Client: The site on this target poses a two-sided problem. One side is a strand, residues 126 to 134, whose backbone can pair with a strand from a binder. The other is a helix with greasy residues such as Leu110, Val114 and Leu117, and with charged or polar ones, Lys120 and His121, towards its end. A binder has to satisfy both at once. The target is a Fur family transcriptional regulator from Alphaproteobacteria, possibly just one domain of it.

Target sequence: MSTSETSLSKKIQSPTLTKNQKIVLDLLENSAEPLKAYSILASLQKEGLKSPLQVYRALDKLVELGKIHKIESKNSFIICNNSNCANSSNTVFAICEKCENVREIKNTQLFEGVSQLAKKHRLNVNRYNLEFYELCKNCKTN

Starting binder, a 63-residue miniprotein: QNFHGKMNMYMTVEIDEREAVLRRRRSFAEDLGAWLGFDLVRIETLGEKSPLITVVLIHRRNN

Predicted complex (target, then binder):
């Protein structure tokens, strides 16, 4: 119990980022669109972060900390604009089939439904990421 | 065709429960699709021991 409580408290706090993590995060914060891992690597070579391993480590940690999200179907990363990202590892996205605009879906009924189904089927799911492809409002009308 | 869902699951699988977990994953994916209005297309893994499982769904109706 005390170990669990300590872990929960640690997840609530905003941990100090390493230099490499800050560099990667700054790149993503200044991007208007999701960036592929390869594009992130190319951009950061100029900043002295030349090792792919260092970049992948930083990305993995930023996802774990809830600072960014991975869009698995596009192997791309986007900044998390939700103050509660660190408290939730499950994600749901709507991705436009045409313009590739990404929208995070925050729907309690959906999250609870997925969790209940996993429990019904006795699956020990650590986390999940659900991605839907649809046409956004702008692309539907055009 | 143009509407589909994809779920990536990260789970811990013990070696002695692998076959049972595979069956339960299929049942879960089918129920998820039925609940959300999708048909299950396939379940993908990167390898037998990969914690990442991708469930591919195709939108059944509602255009």
């Amino acid at each position: 119990m005390s170990t669990s409580e300590t872990s929960l408290s640690k997840k609530i706090q905003s941990p100090t980022l390493t230099k490499n993590q800050k560099i990667v995060l700054d790149l993503l914060e200044n991007s208007a669109e999701p960036l592929k891992a390869y594009s992130i690597l190319a951009s950061l070579q100029k900043e002295g972060l030349k090792s792919p391993l260092q970049v992948y480590r930083a990305l993995d940690k930023l996802v774990e900390l809830g600072k960014i999200h991975k869009i698995e179907s596009k192997n791309s990363f986007i900044i998390c604009n939700n103050s509660n990202c660190a408290n939730s590892s499950n994600t749901v996205f709507a991705i436009c089939e045409k313009c590739e605009n990404v929208r995070e879906i925050k729907n309690t009924q959906l999250f609870e439904g997925v969790s209940q189904l996993a429990k019904k089927h006795r699956l020990n799911v650590n986390r999940y990421n659900l991605e839907f492809y649809e046409l956004c409002k702008n692309c539907k009308t055009n | 065709q143009n509407f589909h869902g994809k779920m990536n699951m990260y789970m811990t699988v013990e070696i002695d429960e692998r076959e049972a977990v595979l069956r339960r994953r299929r049942s879960f994916a089918e129920d998820l699709g039925a609940w959300l209005g999708f048909d299950l297309v396939r379940i993908e893994t990167l390898g037998e021991k990969s914690p990442l499982i991708t469930v591919v769904l195709i939108h059944r109706r509602n255009n």

Consultant: The binder meets the strand with its own first strand, residues 4 to 12, and the helix with its helix 1, which includes residues 24 to 36. Everything here, structures and binding outcomes alike, is computed by prediction and not measured in a laboratory.

Client: Take F3H first. Phe3 lies in the loop before the binder's first strand and rests against the target's Glu134. True or false: with F3H, the binder no longer binds the target as well as the baseline.

Consultant: True, it is predicted to bind less well, so the baseline keeps Phe3. His3 has no lasting contact with the target, and the whole pose shifts. A likely reason is that histidine, smaller and more polar, gives up the greasy surface that phenylalanine offers.

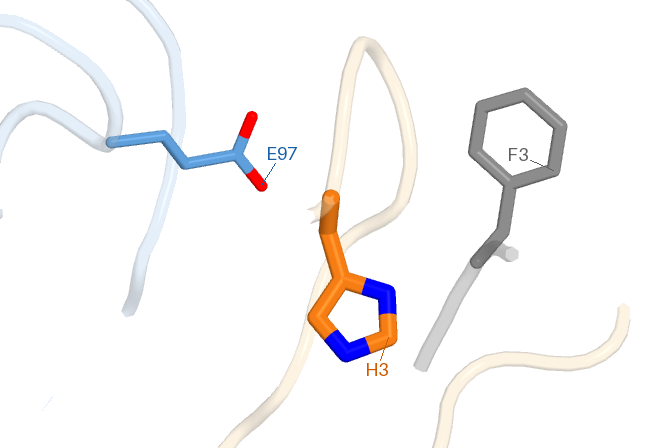
F3H, with the old side chain in gray, the new one in orange and the target's Glu97 in blue. Only one of the repeated predictions is pictured each time, with dashes for its possible hydrogen bonds; the text goes by what most predictions agree on, which may be fewer bonds.

Client: Next is a joint mutant, K6Y + M7F + S27E + W35Y. On the binder's first strand, Lys6 pairs with the target's Glu131 through its backbone, and Met7 sits against Tyr128 and Leu130. On helix 1, Ser27 touches His121, and Trp35 covers Leu110, Gly113 and Leu117. Harmful or helpful?

Consultant: Helpful, by prediction, and all four replacements carry forward into the baseline. Tyr6 keeps the backbone pairing and adds contact with the target's Ser73 and Tyr133. Phe7 reaches Val114 as well as Tyr128 and Leu130. Tyr35 loses Leu110 but gains a side-chain hydrogen bond to the backbone of Gln109, while Glu27 hardly meets His121. The added aromatic contact on the strand probably helps, but the four come together, so none can claim the credit.

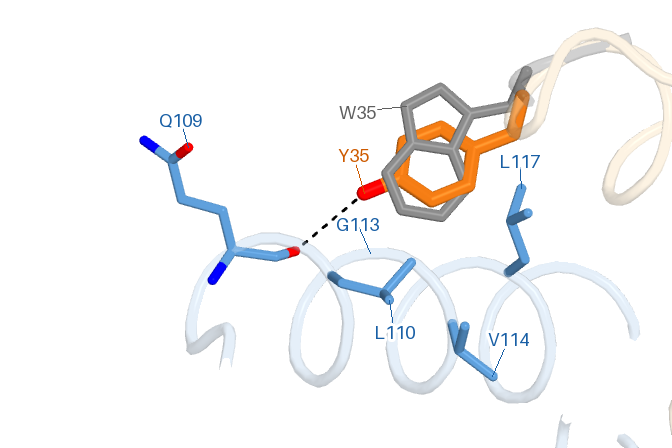
W35Y, shown with the target's Gln109, Leu110, Gly113, Val114 and Leu117.

Client: F7L changes just one of those new residues. Phe7 touches the target's Val114, Tyr128 and Leu130. How would the replacement change the interaction?

Consultant: It would weaken it, according to the prediction, so Phe7 stays. Leu7 still meets Tyr128 and Leu130 but no longer reaches Val114. Binder residues Tyr35 and Leu36 also lose contacts, with Gln109 and Leu130. Leucine is greasy too, so the likely shortfall is size: it is smaller than phenylalanine and fills less of the space between strand and helix.

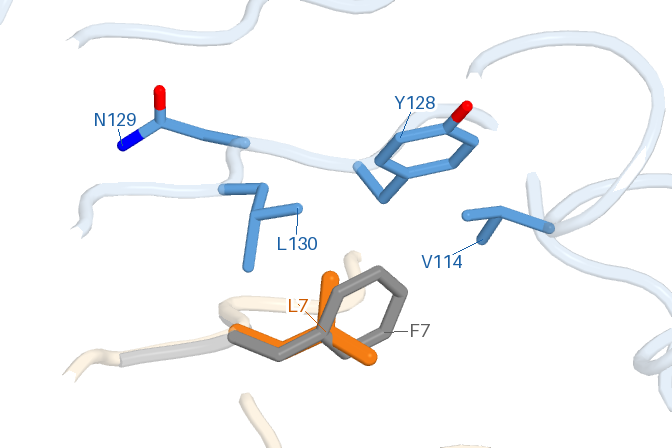
F7L, shown with the target's Val114, Tyr128, Asn129 and Leu130.

Client: One place along the binder's strand, Asn8 pairs with the target's Asn129 through its backbone and lies against Glu72. Does N8R turn this into a better or a worse binder?

Consultant: A worse one, the model predicts, and Asn8 is retained. Arg8 turns up against the target's Tyr133 instead, and the pairing with Asn129 is gone. So are the hydrogen bonds from Tyr10 to Glu72 and from Arg24 to the backbone of Arg122. Arginine's much longer side chain probably does not fit where asparagine did.

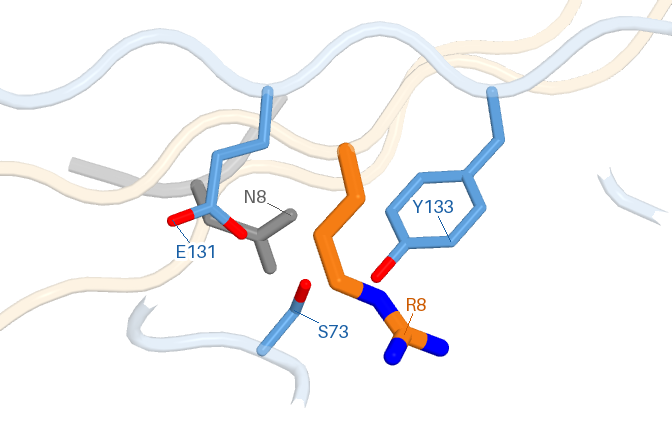
N8R, shown with the target's Ser73, Glu131 and Tyr133.

Client: Good or bad for binding: F3E + R25Y + L32I + R61Y? Phe3 only grazes the target's Tyr133, and Arg25 only grazes Leu123. Leu32, on helix 1, sits against Leu117. Arg61, on the third strand, touches nothing on the target.

Consultant: Bad, on the prediction, and none of the four is kept. Tyr25 gains contact with the target's Leu123, and Ile32 touches Val114 as well as Leu117, yet Glu3 and Tyr61 find no steady partner. The pose also shifts: Tyr6 now pairs with Tyr133 rather than Glu131. That altered strand pairing may outweigh the local gains, though the mutant cannot show which replacement causes it.

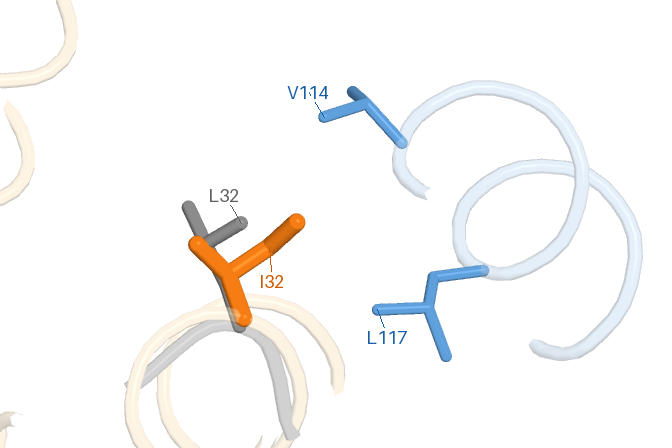
L32I, shown with the target's Val114 and Leu117.

Client: Another group: Q1M + F3Y + F28V + L32K. Gln1 has no contact with the target and Phe3 a marginal one with Tyr133. On helix 1, Phe28 nestles among Leu117, Ala118, His121 and Leu123, and Leu32 meets Leu117. True or false: this mutant would outperform the baseline.

Consultant: False, it is predicted to underperform by a wide margin, and the baseline stands. The model no longer places the binder with confidence, so there are no new contacts to interpret. Shrinking Phe28 and putting a charged lysine in place of greasy Leu32 could plausibly undo the helix contact, but the group does not separate their effects.

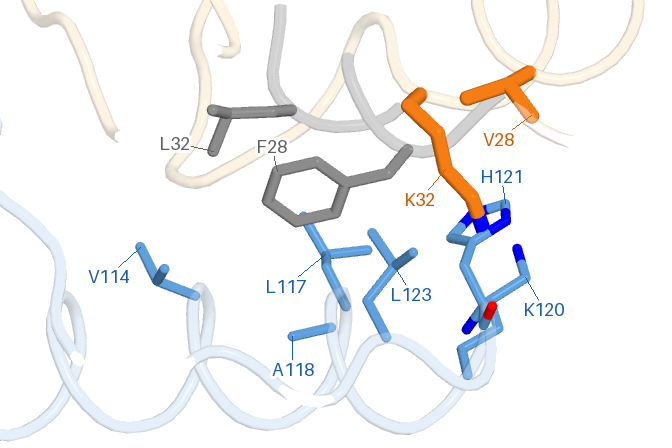
F28V and L32K, shown with the target's Val114, Leu117, Ala118, Lys120, His121 and Leu123.

Client: Back to the loop with F3K alone, where Phe3 has only slight contact with the target's Tyr133. True or false: the mutant no longer binds as well as the baseline.

Consultant: True, it is expected to bind less well, and Phe3 remains. Lys3 has the same slight contact with Tyr133, so the contacts do not explain the drop. What is certain is that a greasy aromatic ring gives way to a flexible, charged chain.

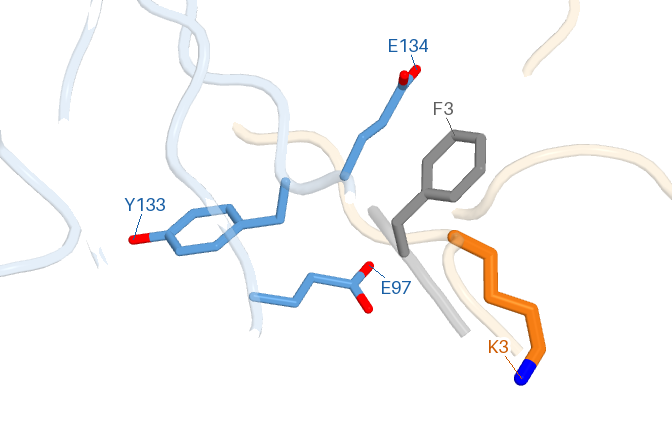
F3K, shown with the target's Glu97, Tyr133 and Glu134.

Client: Y10N is on the first strand. Tyr10 pairs with the target's Asn126 and Arg127 through its backbone, while its side chain lies on Arg127 and hydrogen-bonds to Glu72 and Arg127. Is the replacement harmful or helpful?

Consultant: Harmful, by prediction, so Tyr10 stays. Asn10 preserves the backbone pairing and makes a hydrogen bond to the target's Asn126, but the contacts with Glu72 and the packing against Arg127 disappear. Asparagine is probably too short to replace tyrosine's broad ring and its reach.

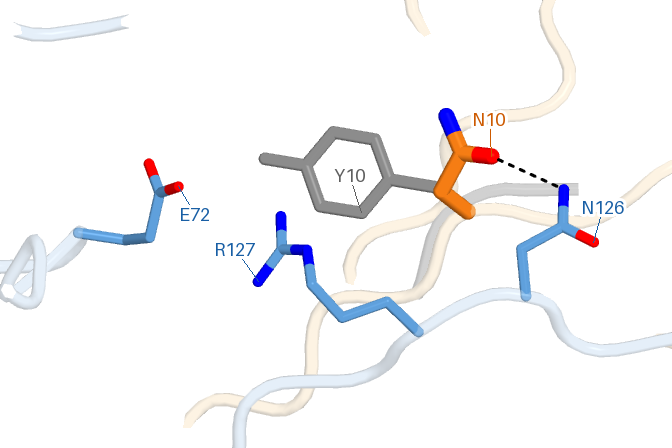
Y10N, shown with the target's Glu72, Asn126 and Arg127.

Client: Gly5, also on the first strand, has no side chain and just grazes the target's Glu131 and Phe132. How would G5A change the interaction?

Consultant: It would strengthen it, the prediction says, and Ala5 joins the baseline. Its methyl group now rests against the target's Phe132, and Asn8 gains a side-chain hydrogen bond to the backbone of Asn129. A small greasy group beside an aromatic ring is a reasonable explanation.

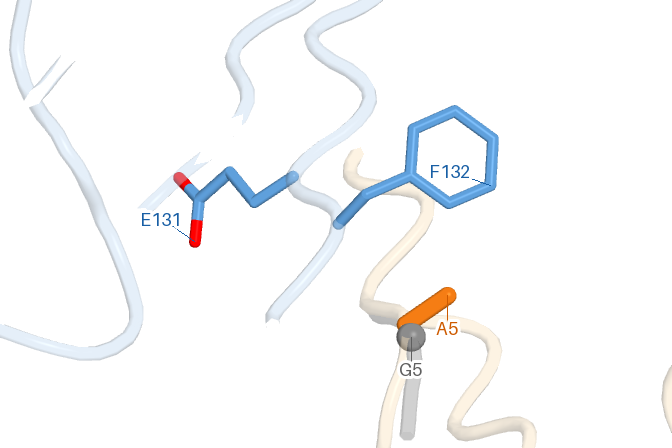
G5A, shown with the target's Glu131 and Phe132.

Client: Now F3K + A5E + Y10T + R24V. In the new baseline, Phe3 sits against the target's Tyr133, Ala5 against Phe132, and Tyr10 on Arg127 with its backbone pairing intact. Arg24, on helix 1, hydrogen-bonds to the backbone of His121 and Arg122, despite the like charge of Arg122. Is this a better or a worse binder?

Consultant: A far worse one, as modelled, and nothing carries forward. The confident pose is lost, so the new side chains cannot be assigned contacts. A5E does swap a small greasy group for a charge next to Phe132, and R24V removes a hydrogen-bonding side chain, but the blame cannot be divided.

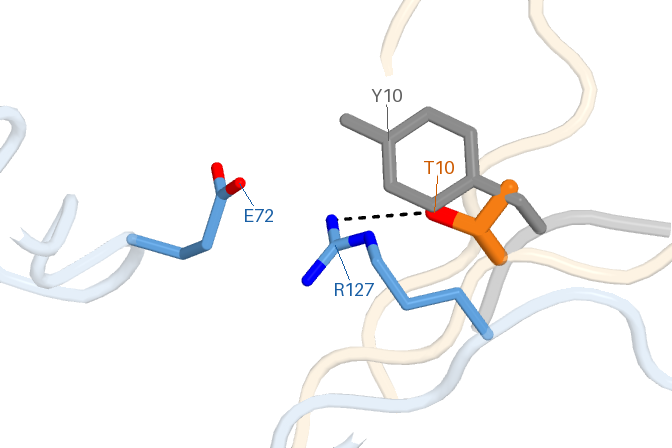
Y10T, shown with the target's Glu72 and Arg127.

Client: Good or bad for binding: Y10R on its own? Tyr10 still pairs through its backbone with the target's Asn126 and Arg127 and lies against Arg127.

Consultant: Neither; the prediction puts it about level, and the baseline keeps Tyr10. Arg10 only skims the target's Asn124 and Arg127, and Arg24 loses its bond to the backbone of Arg122. In partial exchange, the binder's Leu52 now touches Glu72. Losses and gains may roughly cancel.

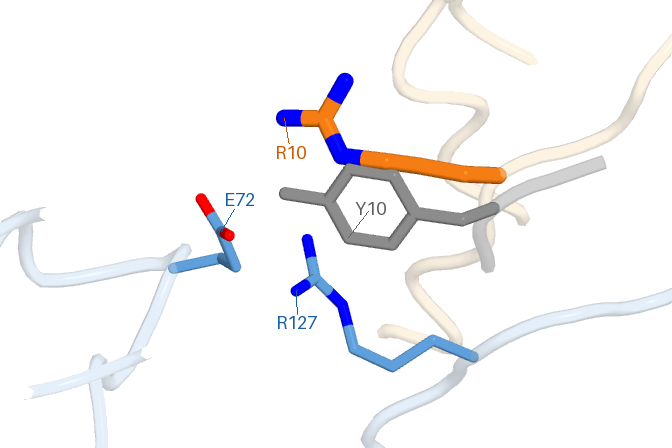
Y10R, shown with the target's Glu72 and Arg127.

Client: N8E puts a negative charge where arginine was tried. Asn8 now pairs with the target's Asn129, lies against Glu72, and has side-chain hydrogen bonds to Asn129 and Glu131. True or false: this mutant would outperform the baseline.

Consultant: False, it is predicted to fall far short, so Asn8 stays. Glu8 merely brushes the target's Glu131 and Tyr133, the pose shifts, and His4 loses its backbone pairing with Tyr133. Repulsion from the target's nearby acids, Glu72 and Glu131, is a likely contributor. Since positive arginine also loses here, charge is not the whole story.

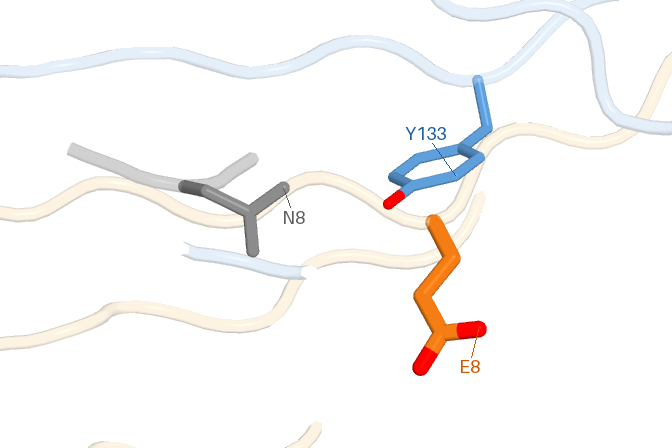
N8E, shown with the target's Tyr133.

Client: H59F is on the binder's third strand, where His59 has no steady contact with the target. True or false: the mutant no longer binds as well as the baseline.

Consultant: False; it is predicted to bind better, and Phe59 enters the baseline. Phe59 does not touch the target either. Nearby, Arg61 gains a side-chain hydrogen bond to the backbone of Tyr133, but Phe3 loses its contact with Tyr133 and Asn8 loses its side-chain bonds to Asn129. The contacts do not clearly explain the gain.

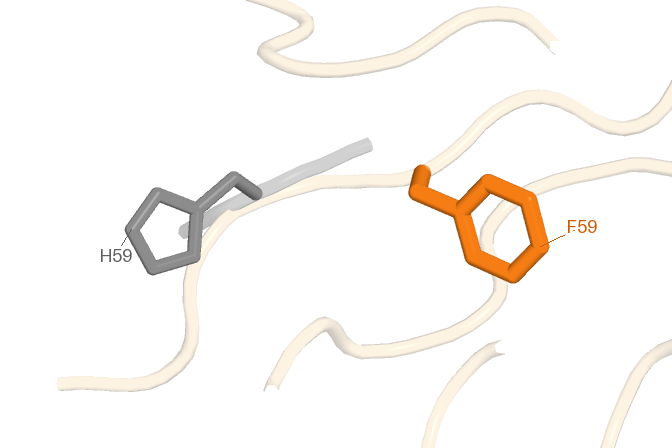
H59F, at a position with no target residue close enough to draw.

Client: Harmful or helpful: A5I + Y6F + Y10G + Y35F? Ala5 meets the target's Phe132. Tyr6 touches Ser73 and Tyr133 and pairs with Glu131. Tyr10 bonds to Glu72, covers Arg127 and pairs with Asn126 and Arg127. Tyr35 bonds to the backbone of Gln109 and sits against Gly113 and Leu117.

Consultant: Neither, apparently: the predicted binding is about the same, and the baseline is unchanged. Ile5 still meets Phe132, and Phe6 keeps its pairing while adding Glu72. Gly10 retains only backbone pairing. Phe35 picks up Leu110 but, lacking a hydroxyl, loses the bond to Gln109. Gains may offset losses, and the individual effects stay hidden.

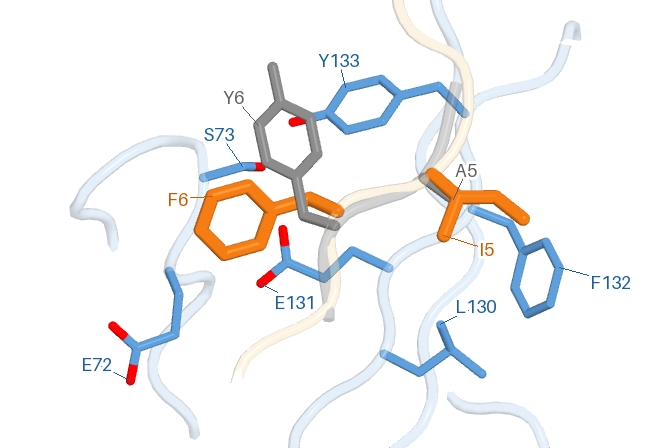
Y6F and A5I, shown with the target's Glu72, Ser73, Leu130, Glu131, Phe132 and Tyr133.

Client: Phe38, on the binder's second strand, rests against the target's Phe132. How would F38N change the interaction?

Consultant: It would weaken it, by prediction, so Phe38 stays. Asn38 has no steady contact with the target. Thr12 also loses its hydrogen bond to Asn126, and Arg61 its bond to the backbone of Tyr133. Polar asparagine is likely a poor substitute for one aromatic ring facing another.

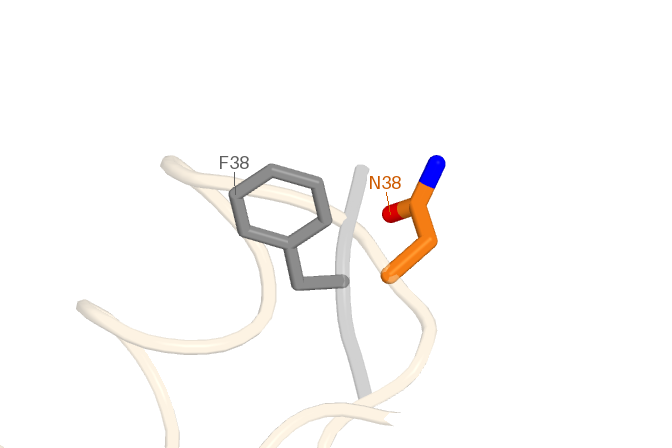
F38N, at a position with no target residue close enough to draw in this pose.

Client: Consider Y6L + Y10F + T12I + F28N. Tyr6 and Tyr10 have the contacts already described, Thr12 hydrogen-bonds to the target's Asn126, and Phe28 fills the pocket of Leu117, Ala118, His121 and Leu123. Better or worse binder?

Consultant: Far worse, the prediction indicates, and none of the four is adopted. Again the model gives no pose to trust, so the new contacts are unknown. Polar Asn28 in a largely greasy pocket is a plausible weakness, as is the loss of three hydroxyls on the strand, but they cannot be told apart.

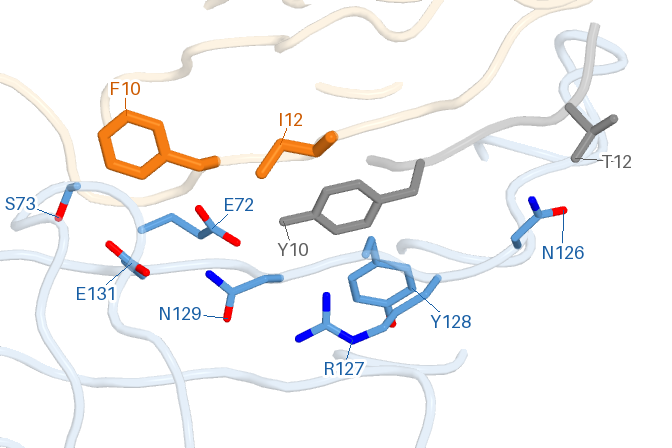
Y10F and T12I, shown with the target's Glu72, Ser73, Asn126, Arg127, Tyr128, Asn129 and Glu131.

Client: Which design stands as the overall best, then?

Consultant: The one carrying G5A + K6Y + M7F + S27E + W35Y + H59F, predicted to bind far better than the start.

Best design: QNFHAYFNMYMTVEIDEREAVLRRRREFAEDLGAYLGFDLVRIETLGEKSPLITVVLIFRRNN

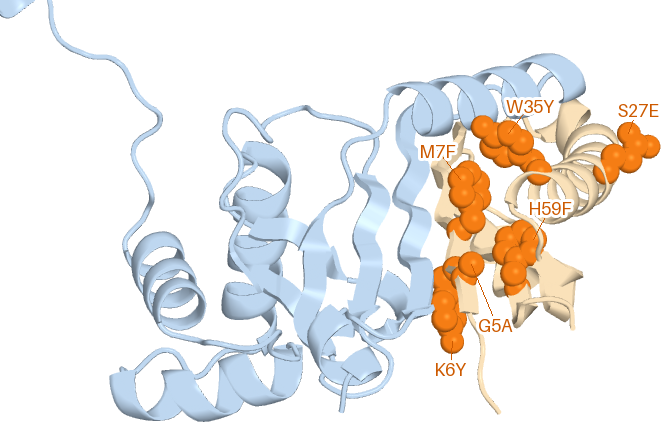
The whole complex, with the target in pale blue, the binder in pale orange, and the side chains that differ from the start as orange spheres.

Client: What does this target want from a binder?

Consultant: The predictions favor a strand that pairs along the target's residues 126 to 133, carrying side chains that suit each neighbour. Position 5 favors something small and greasy against Phe132: alanine beats glycine, and isoleucine appears only in a group that ties. Position 7 favors phenylalanine over leucine, and position 8 favors asparagine over either charge tried. Tyrosine at 10 beats asparagine but only ties with arginine, so that preference is softer.

Around the strand, phenylalanine is favored at 38, against Phe132, and at 3, where histidine and lysine each lose despite Phe3's variable contact. Phenylalanine at 59 helps for reasons the contacts leave open.

On the helix, the best design sets Phe28, Leu32, Tyr35 and Leu36 against the target's greasy surface, with Arg24 bonding to the backbone near its end and Asp31 forming a salt bridge with Lys120. Those positions are altered only in groups, if at all, so their individual worth is unproven even by prediction. What to avoid, on this evidence, is a charge at position 8, a polar residue at 38, and replacing several contact residues at once, which in three of these mutants costs the confident pose altogether.